# Nanobody replacements against a bacterial ABM domain-containing protein

The target is a bacterial ABM domain-containing protein: MWRSDDGPILFRNTMRITDGHLEEFRDAVRRAVEFVEAHGPQLMVDVFVDEERMVAHSYQLYRDSDAIREHWQLSDPYIRGVMEHCAVESFEVHGDPDDDIRAGLRPMAEGGVPLTITGRTVGFARFV

The starting nanobody, numbered sequentially like the target, is: EVQLVESGGGLVQAGGSLRLSCVASGITLEYAIKAWYRQPPGNERDWVATIFFDQTLAADSVKGRFTVSRDNAKNTLYLQMNSLEPEDTATYYCWDFFKDIWGQGTLVTVSS

Co-folded model of the target and the binder:
């Protein structure tokens, strides 16, 4: 069980899927998730698509800020492959990412992409 | 020995265009997040534009006029500046998130 900000960091990213690109988006996401399952640092990645709204939600759990940086560097071609078919509509960050991660997201917020960072009160994870 | 080197600045008349380049050396690419900033004479550094993986954003003051792009094969970040105004006069810097490094800057002067 984690208390306060000493636990992992959860990203919930909302992506607007480019009109007419639903299948390409699904294929790119599948390739990216397969890559990070095999090689990435995330404790969890789960992606959900609302076809009627053409919106996807990605949930990614990281042990710490170093894991976030590792993913952004290691997975760059796969992230870009997904983003050819969507744009990030919002970032929701839960936990306490370090100042470098905050700085990396700040220009997106300055450009009008909603960003929220909310500290942990309490939590745990159990995976079967 | 990681370096970012900006180039392409100079004197241009209002309404003109310039393309700035930022070449990275001494690293194998950290492509994800890069940005252009500018420092007008006597002022603080201001954000101009960001590339976040494949998503680009620009400050309201330059939207529609400035475009950021990159060429991964050349390890280069670009800023295409169109319809330049005297208020765009500044030293322009590129910034790399992962190494938290800045270039030395390239001066753009826009005359009336």
């Amino acid at each position: 069980m984690w208390r306060s900000d000493d636990g992992p960091i959860l990203f919930r990213n909302t992506m607007r899927i480019t009109d007419g690109h639903l299948e390409e988006f699904r294929d790119a996401v599948r390739r990216a998730v397969e890559f990070v399952e095999a090689h990435g640092p995330q404790l969890m990645v789960d992606v959900f698509v609302d076809e009627e709204r053409m919106v996807a939600h990605s949930y990614q759990l990281y042990r710490d800020s170093d894991a976030i940086r590792e993913h952004w560097q290691l997975s760059d071609p796969y992230i870009r492959g997904v983003m050819e078919h969507c744009a990030v509509e919002s970032f929701e960050v839960h936990g306490d990412p370090d100042d470098d991660i905050r700085a990396g997201l700040r220009p997106m917020a300055e450009g009008g992409v909603p960003l929220t960072i909310t500290g942990r009160t309490v939590g745990f994870a159990r995976f079967v | 020995e990681v370096q970012l080197v900006e180039s392409g600045g100079g004197l241009v008349q209002a309404g003109g265009s310039l393309r700035l380049s930022c070449v990275a050396s001494g690293i194998t690419l950290e492509y994800a997040i890069k940005a252009w900033y500018r420092q007008p004479p006597g002022n603080e550094r201001d954000w101009v534009a960001t590339i976040f993986f494949d998503q680009t954003l620009a400050a309201d003051s330059v939207k529609g006029r400035f475009t950021v792009s990159r060429d991964n094969a050349k390890n280069t970040l670009y800023l295409q500046m169109n319809s330049l105004e005297p208020e765009d006069t500044a030293t322009y810097y590129c910034w790399d998130f992962f190494k938290d490094i800045w270039g030395q800057g390239t001066l753009v002067t826009v005359s009336s």

All structures and outcomes here come from computation rather than experiment.

## Trial 1: D54→S/Q55→K

In the binder's CDR2 loop, D54 lies against target R80 and M83. Binder Q55 touches target M83, A87, V88 and M108 and hydrogen-bonds to the V88 backbone. In the D54→S/Q55→K variant, predicted recognition is far poorer than in the starting design. No reliable complex emerges, so neither replacement can be singled out, and both are dropped.

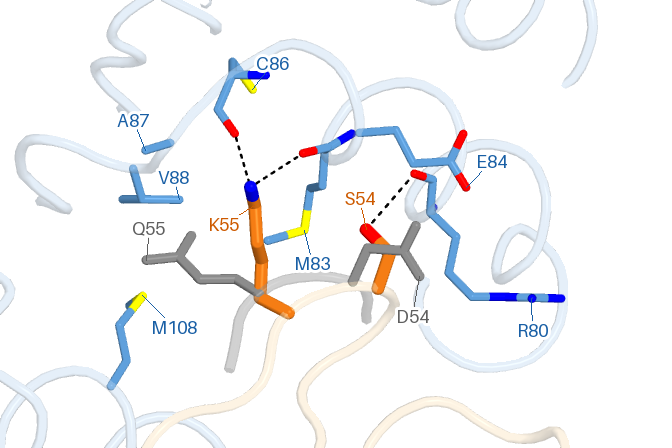
D54→S/Q55→K near target R80, M83 and V88, with old side chains gray, new ones orange and target residues blue. Here and below, any dashes link polar atoms that lie close in one sampled model; a bond that most other predictions lack is treated as absent in the text.

## Trial 2: D54→N

Besides touching target R80 and M83, binder D54 holds its negative charge near target E84. D54→N appears beneficial to predicted binding and is carried forward. Asparagine keeps both contacts and hydrogen-bonds to the R80 backbone. Its neutral amide probably relieves repulsion while preserving the fit.

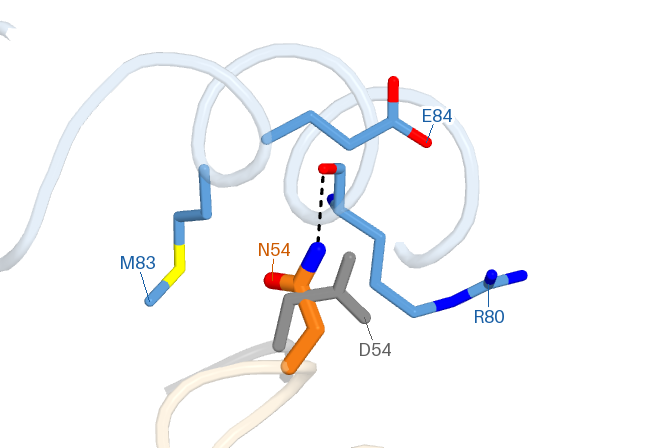
D54→N beside target R80, M83 and E84.

## Trial 3: N54→Y/W95→L

Binder N54 bonds to target R80, while W95 in CDR3 grazes target A103, G104 and P107. For the N54→Y/W95→L variant, modelled binding deteriorates sharply. No dependable placement is found; tyrosine may be too bulky, or tryptophan may support the loop.

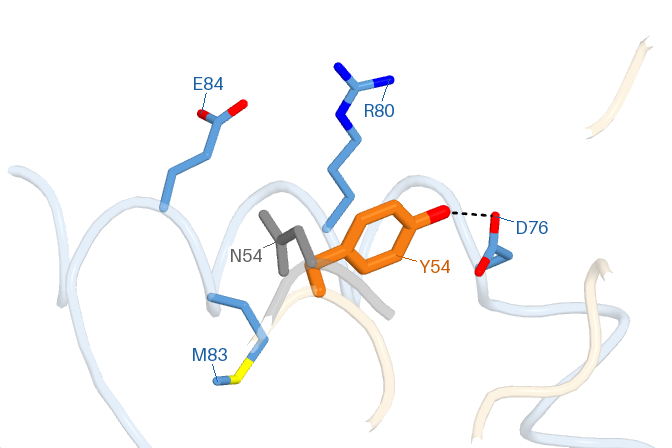
N54→Y beside target R80, M83 and E84.

## Trial 4: T50→I/F97→I/F98→W

Binder T50 touches target P107. In CDR3, F97 and F98 both meet target R69 and W72, among other helical residues. In the T50→I/F97→I/F98→W variant, computed recognition is far poorer than in the best design so far. The complex is too uncertain to reveal why.

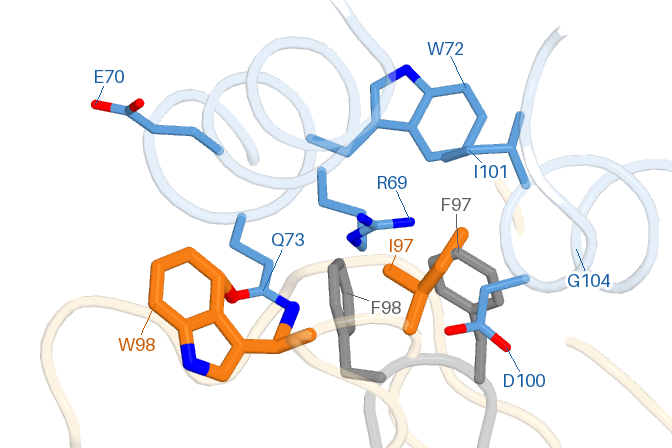
F97→I/F98→W near target R69, W72 and Q73.

## Trial 5: E30→D/A32→P

In CDR1, E30 hydrogen-bonds to target Q73, and A32 brushes target W72 and D76. E30→D/A32→P appears beneficial to modelled binding, and both replacements are kept. Binder D30 loses the hydrogen bond, but P32 rests against target D76, which gains a salt bridge to binder R70. Proline may stiffen the loop favorably, although its effect is not isolated.

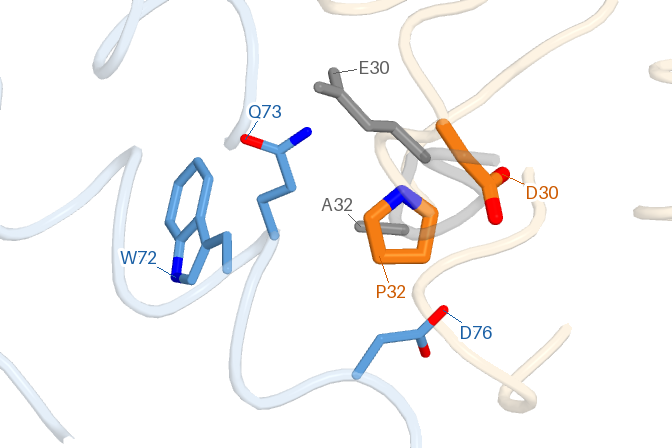
E30→D/A32→P near target W72, Q73 and D76.

## Trial 6: F52→M

F52 in CDR2 meets a hydrophobic patch of target F91, L105 and M108. For the F52→M variant, binding is predicted to deteriorate greatly. Methionine retains only M108, and binder Y31, F53 and L57 each lose a contact. With these neighbors, a flexible chain seems unable to stand in for the ring.

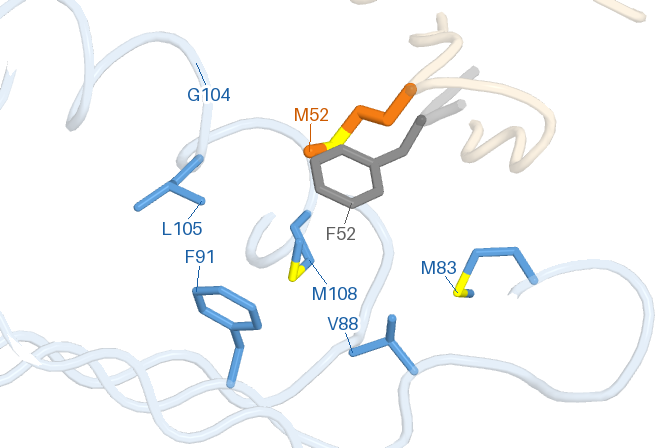
F52→M among target F91, L105 and M108.

## Trial 7: A58→Y/F97→Y

Binder A58 has no lasting contact, whereas F97 touches target R69, W72, D100, I101 and G104. In the A58→Y/F97→Y variant, predicted recognition improves, making this the best design so far. Y58 also lacks a stable contact, and Y97 keeps every partner except I101. A hydroxyl-bearing ring may suit this partly charged site, but either replacement could be responsible.

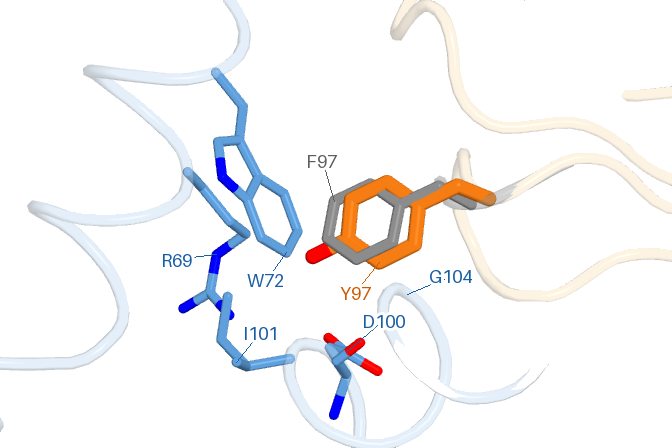
F97→Y among target R69, W72, D100 and G104.

## Trial 8: Y31→K

Y31 in CDR1 now lies against target R69, W72 and Q73. Y31→K appears highly detrimental to computed binding. Lysine exchanges that packing for a hydrogen bond to Q73, and binder L29, I33 and Y37 lose contacts. A long, positive side chain may be unwelcome near target R69.

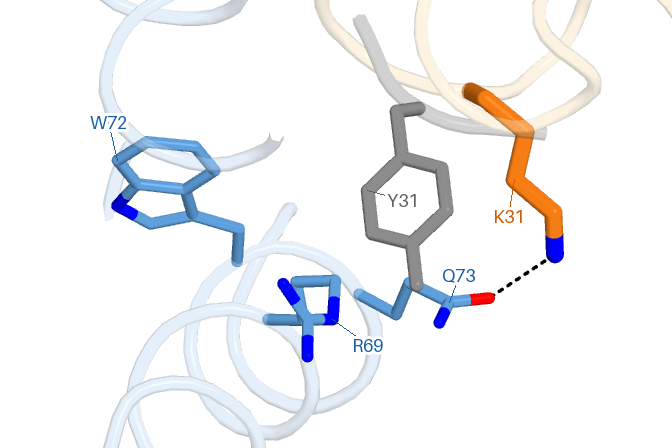
Y31→K beside target R69, W72 and Q73.

## Trial 9: D30→S/N54→D

Binder D30 skims target Q73, and binder N54 bonds to the target's R80 backbone. For the D30→S/N54→D variant, modelled binding deteriorates severely. S30 remains peripheral, while D54 loses the bond and returns a negative charge near target E84. Trial 2 makes this reversal the likelier cause.

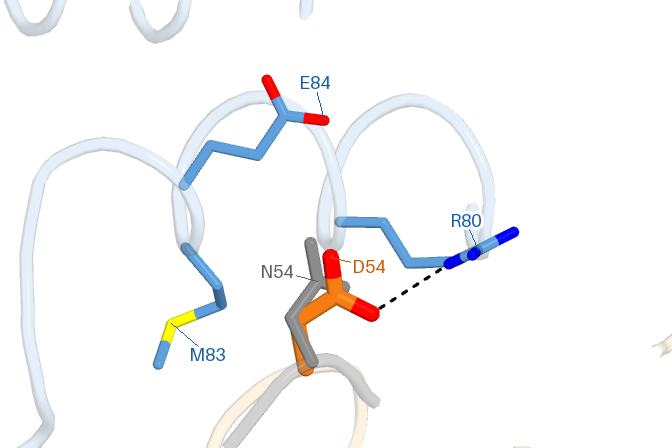
N54→D beside target R80, M83 and E84.

## Trial 10: T50→L

T50 in CDR2 touches target P107 and M108 and hydrogen-bonds to the P107 backbone. In the T50→L variant, predicted recognition is far poorer than in the best design so far. Leucine touches both residues but cannot form the bond, suggesting that threonine's hydroxyl or small size matters.

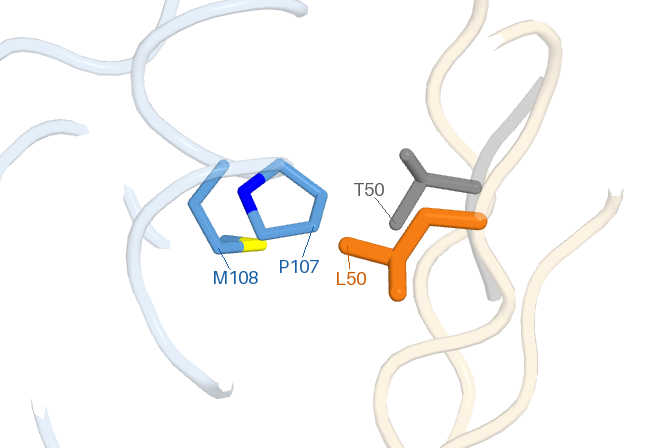
T50→L against target P107 and M108.

## Trial 11: Y31→S/F52→M/L57→Y

Binder Y31 contacts target R69, W72 and Q73. In CDR2, F52 meets target F91, L105 and M108, and L57 meets target M108 and G111. Y31→S/F52→M/L57→Y appears beneficial to predicted binding, and all three are carried forward.

S31 makes no lasting contact, M52 shifts to target W72, and Y57 covers target P107 and M108. In the binder framework, K63 hydrogen-bonds to the target's G111 backbone, and R70 regains the bridge to target D76 lost in trial 7. Because F52→M alone is unfavorable, its companions probably allow a different packing arrangement.

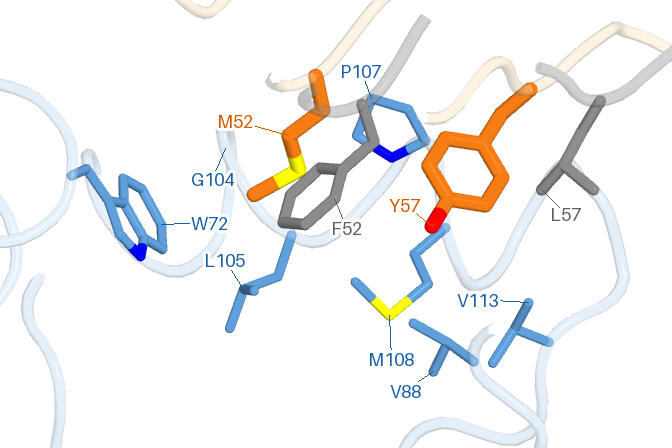
F52→M/L57→Y near target W72, P107 and M108.

## Trial 12: Y58→V/F98→V

Binder Y58 grazes target E110 and G111, while binder F98 lies across target R69, W72 and Q73. For the Y58→V/F98→V variant, computed binding deteriorates greatly. V58 still grazes its neighbors, V98 retains only Q73, and binder K63 loses its hydrogen bond. Valine may be too short at 98, though either replacement could contribute.

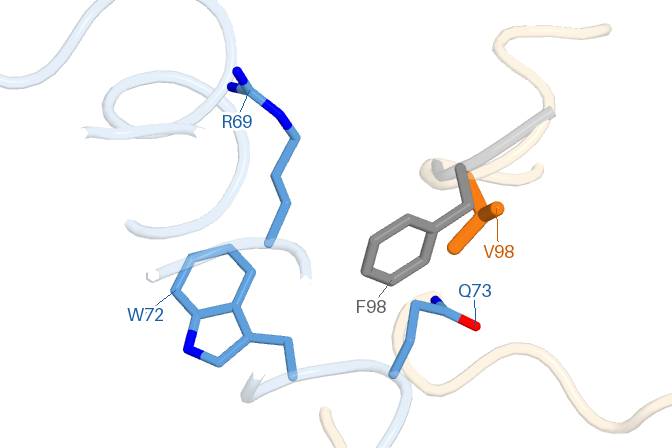
F98→V beside target R69, W72 and Q73.

## Trial 13: K34→V/F98→M

K34 in CDR1 has no regular target partner, unlike binder F98 on the helix bearing target W72. In the K34→V/F98→M variant, predicted recognition roughly equals that of the best design so far, which is retained. M98 keeps target R69, W72 and Q73, perhaps because methionine has sufficient reach.

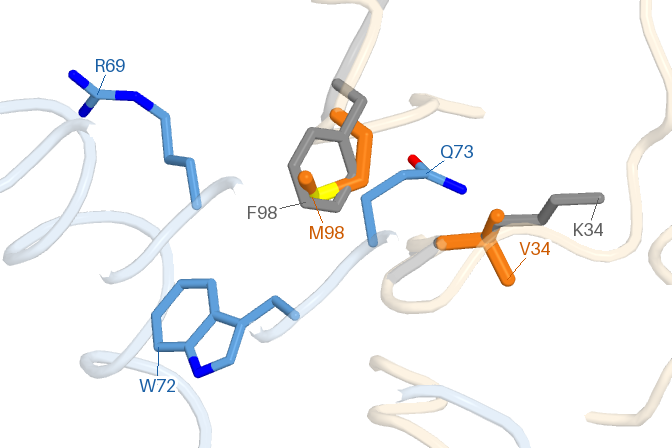
K34→V/F98→M with target R69, W72 and Q73.

## Trial 14: S31→K/F98→M

Binder S31 has no persistent contact, while F98 meets target R69, W72 and Q73. S31→K/F98→M appears strongly detrimental to modelled binding. K31 reaches Q73, M98 keeps only R69, and binder K63 loses its bond. Trials 8 and 13 point toward lysine as the cause.

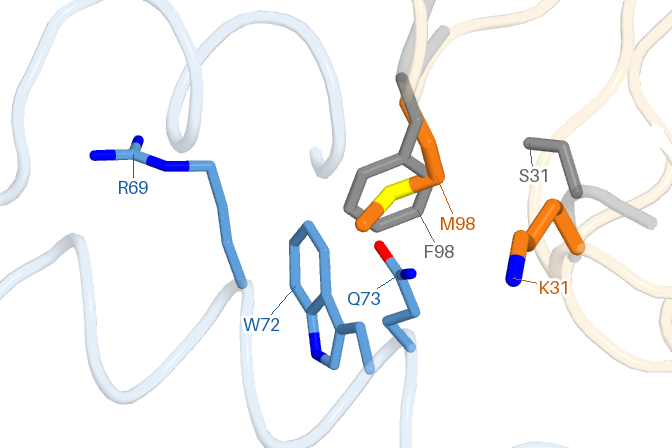
S31→K/F98→M near target R69, W72 and Q73.

## Trial 15: T56→L/F98→M

T56 in CDR2 lacks a stable contact, and binder F98 rests on the target's W72 helix. For the T56→L/F98→M variant, predicted binding persists essentially unchanged, and neither replacement is adopted. M98 touches target R69, while L56 gains no partner, which may explain why it is tolerated.

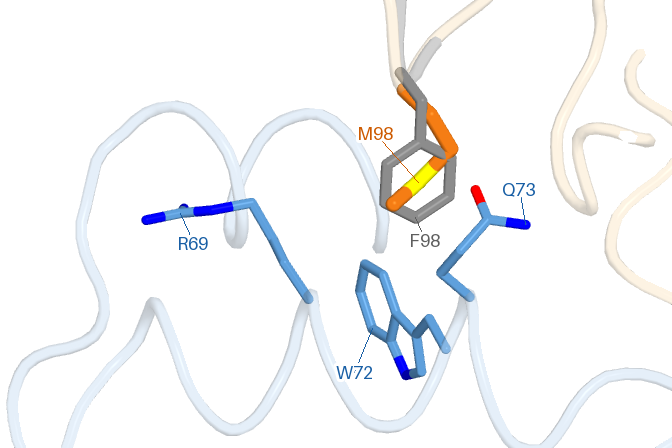
F98→M near target R69, W72 and Q73.

## Trial 16: S31→K/T56→L/F98→M

Of binder S31, T56 and F98, only the last consistently touches the target. In the S31→K/T56→L/F98→M variant, computed recognition is poorer than in the best design so far. M98 meets target R69, and neither K31 nor L56 finds a partner. Comparison with trial 15 implicates lysine, possibly through the accompanying loss of binder R70's bridge to target D76.

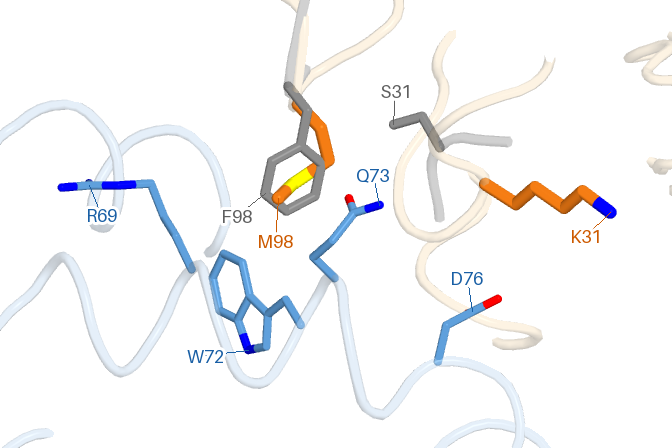
S31→K/F98→M near target R69, Q73 and D76.

## Trial 17: F98→M

Binder F98, against target R69, W72 and Q73, is now replaced alone. F98→M appears inconsequential for predicted binding and is not kept. Methionine only brushes R69 and Q73, so close packing here seems dispensable. This also points to S31→K as the source of the loss in trial 14.

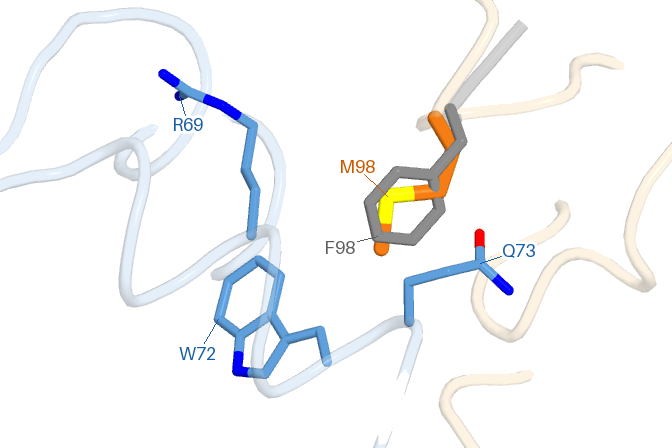
F98→M beside target R69, W72 and Q73.

## Trial 18: F53→V/F98→Y

F53 in CDR2 lies on target W72, D76 and I79, and binder F98 meets the same helix. For the F53→V/F98→Y variant, modelled binding deteriorates sharply, leaving no trustworthy complex. Valine probably cannot cover the ring's footprint, although an effect of tyrosine cannot be excluded.

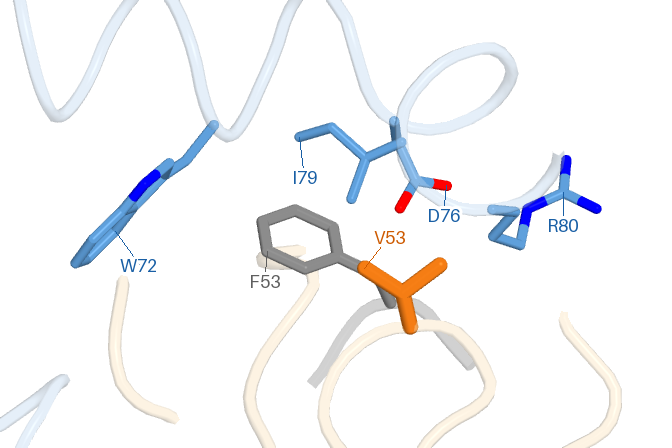
F53→V against target W72, D76 and I79.

## Trial 19: T28→S/S31→K/F98→M

Binder T28 and S31 lack lasting contacts, whereas F98 touches target R69, W72 and Q73. In the T28→S/S31→K/F98→M variant, predicted recognition is poorer than in the best design so far. S28 stays unengaged, K31 grazes target D76, and M98 meets target W72. Binder K63 and R70 lose their polar links, again suggesting that lysine disturbs the wider interface.

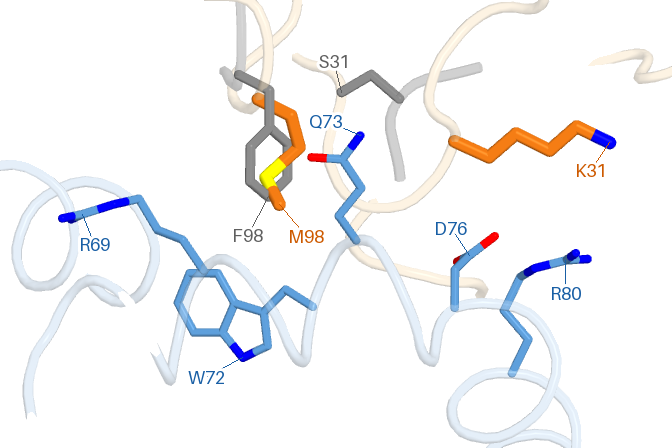
S31→K/F98→M near target W72, D76 and R80.

## What this target wants from a binder

The best design overall comes from trial 11 and is predicted to bind far better than the start. It carries E30→D/Y31→S/A32→P/F52→M/D54→N/L57→Y/A58→Y/F97→Y.

Its sequence is: EVQLVESGGGLVQAGGSLRLSCVASGITLDSPIKAWYRQPPGNERDWVATIMFNQTYYADSVKGRFTVSRDNAKNTLYLQMNSLEPEDTATYYCWDYFKDIWGQGTLVTVSS

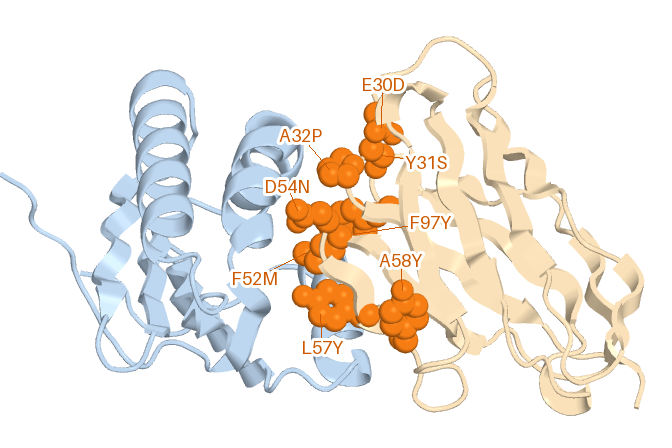
The final complex, with the target pale blue, the binder pale orange and side chains that differ from the start as orange spheres.

The predictions favor nonpolar and aromatic side chains around target W72, supplied by binder I33, M52, F53, Y97 and F98, with methionine an acceptable alternative at 98. Binder W47, T50 and Y57 cover a second patch around target P107, where position 50 prefers small, polar threonine to leucine.

At binder position 54, a neutral amide that bonds to the target's R80 backbone is favored. Binder P32 and R70 engage target D76, while binder Q55 and K63 meet target M83 and G111, respectively.

The predictions discourage a negative charge at binder position 54, lysine at 31, and methionine at 52 without its accompanying replacements. Valine at 53 or 98 and tyrosine at 54 also look risky, although each is tested only in combination.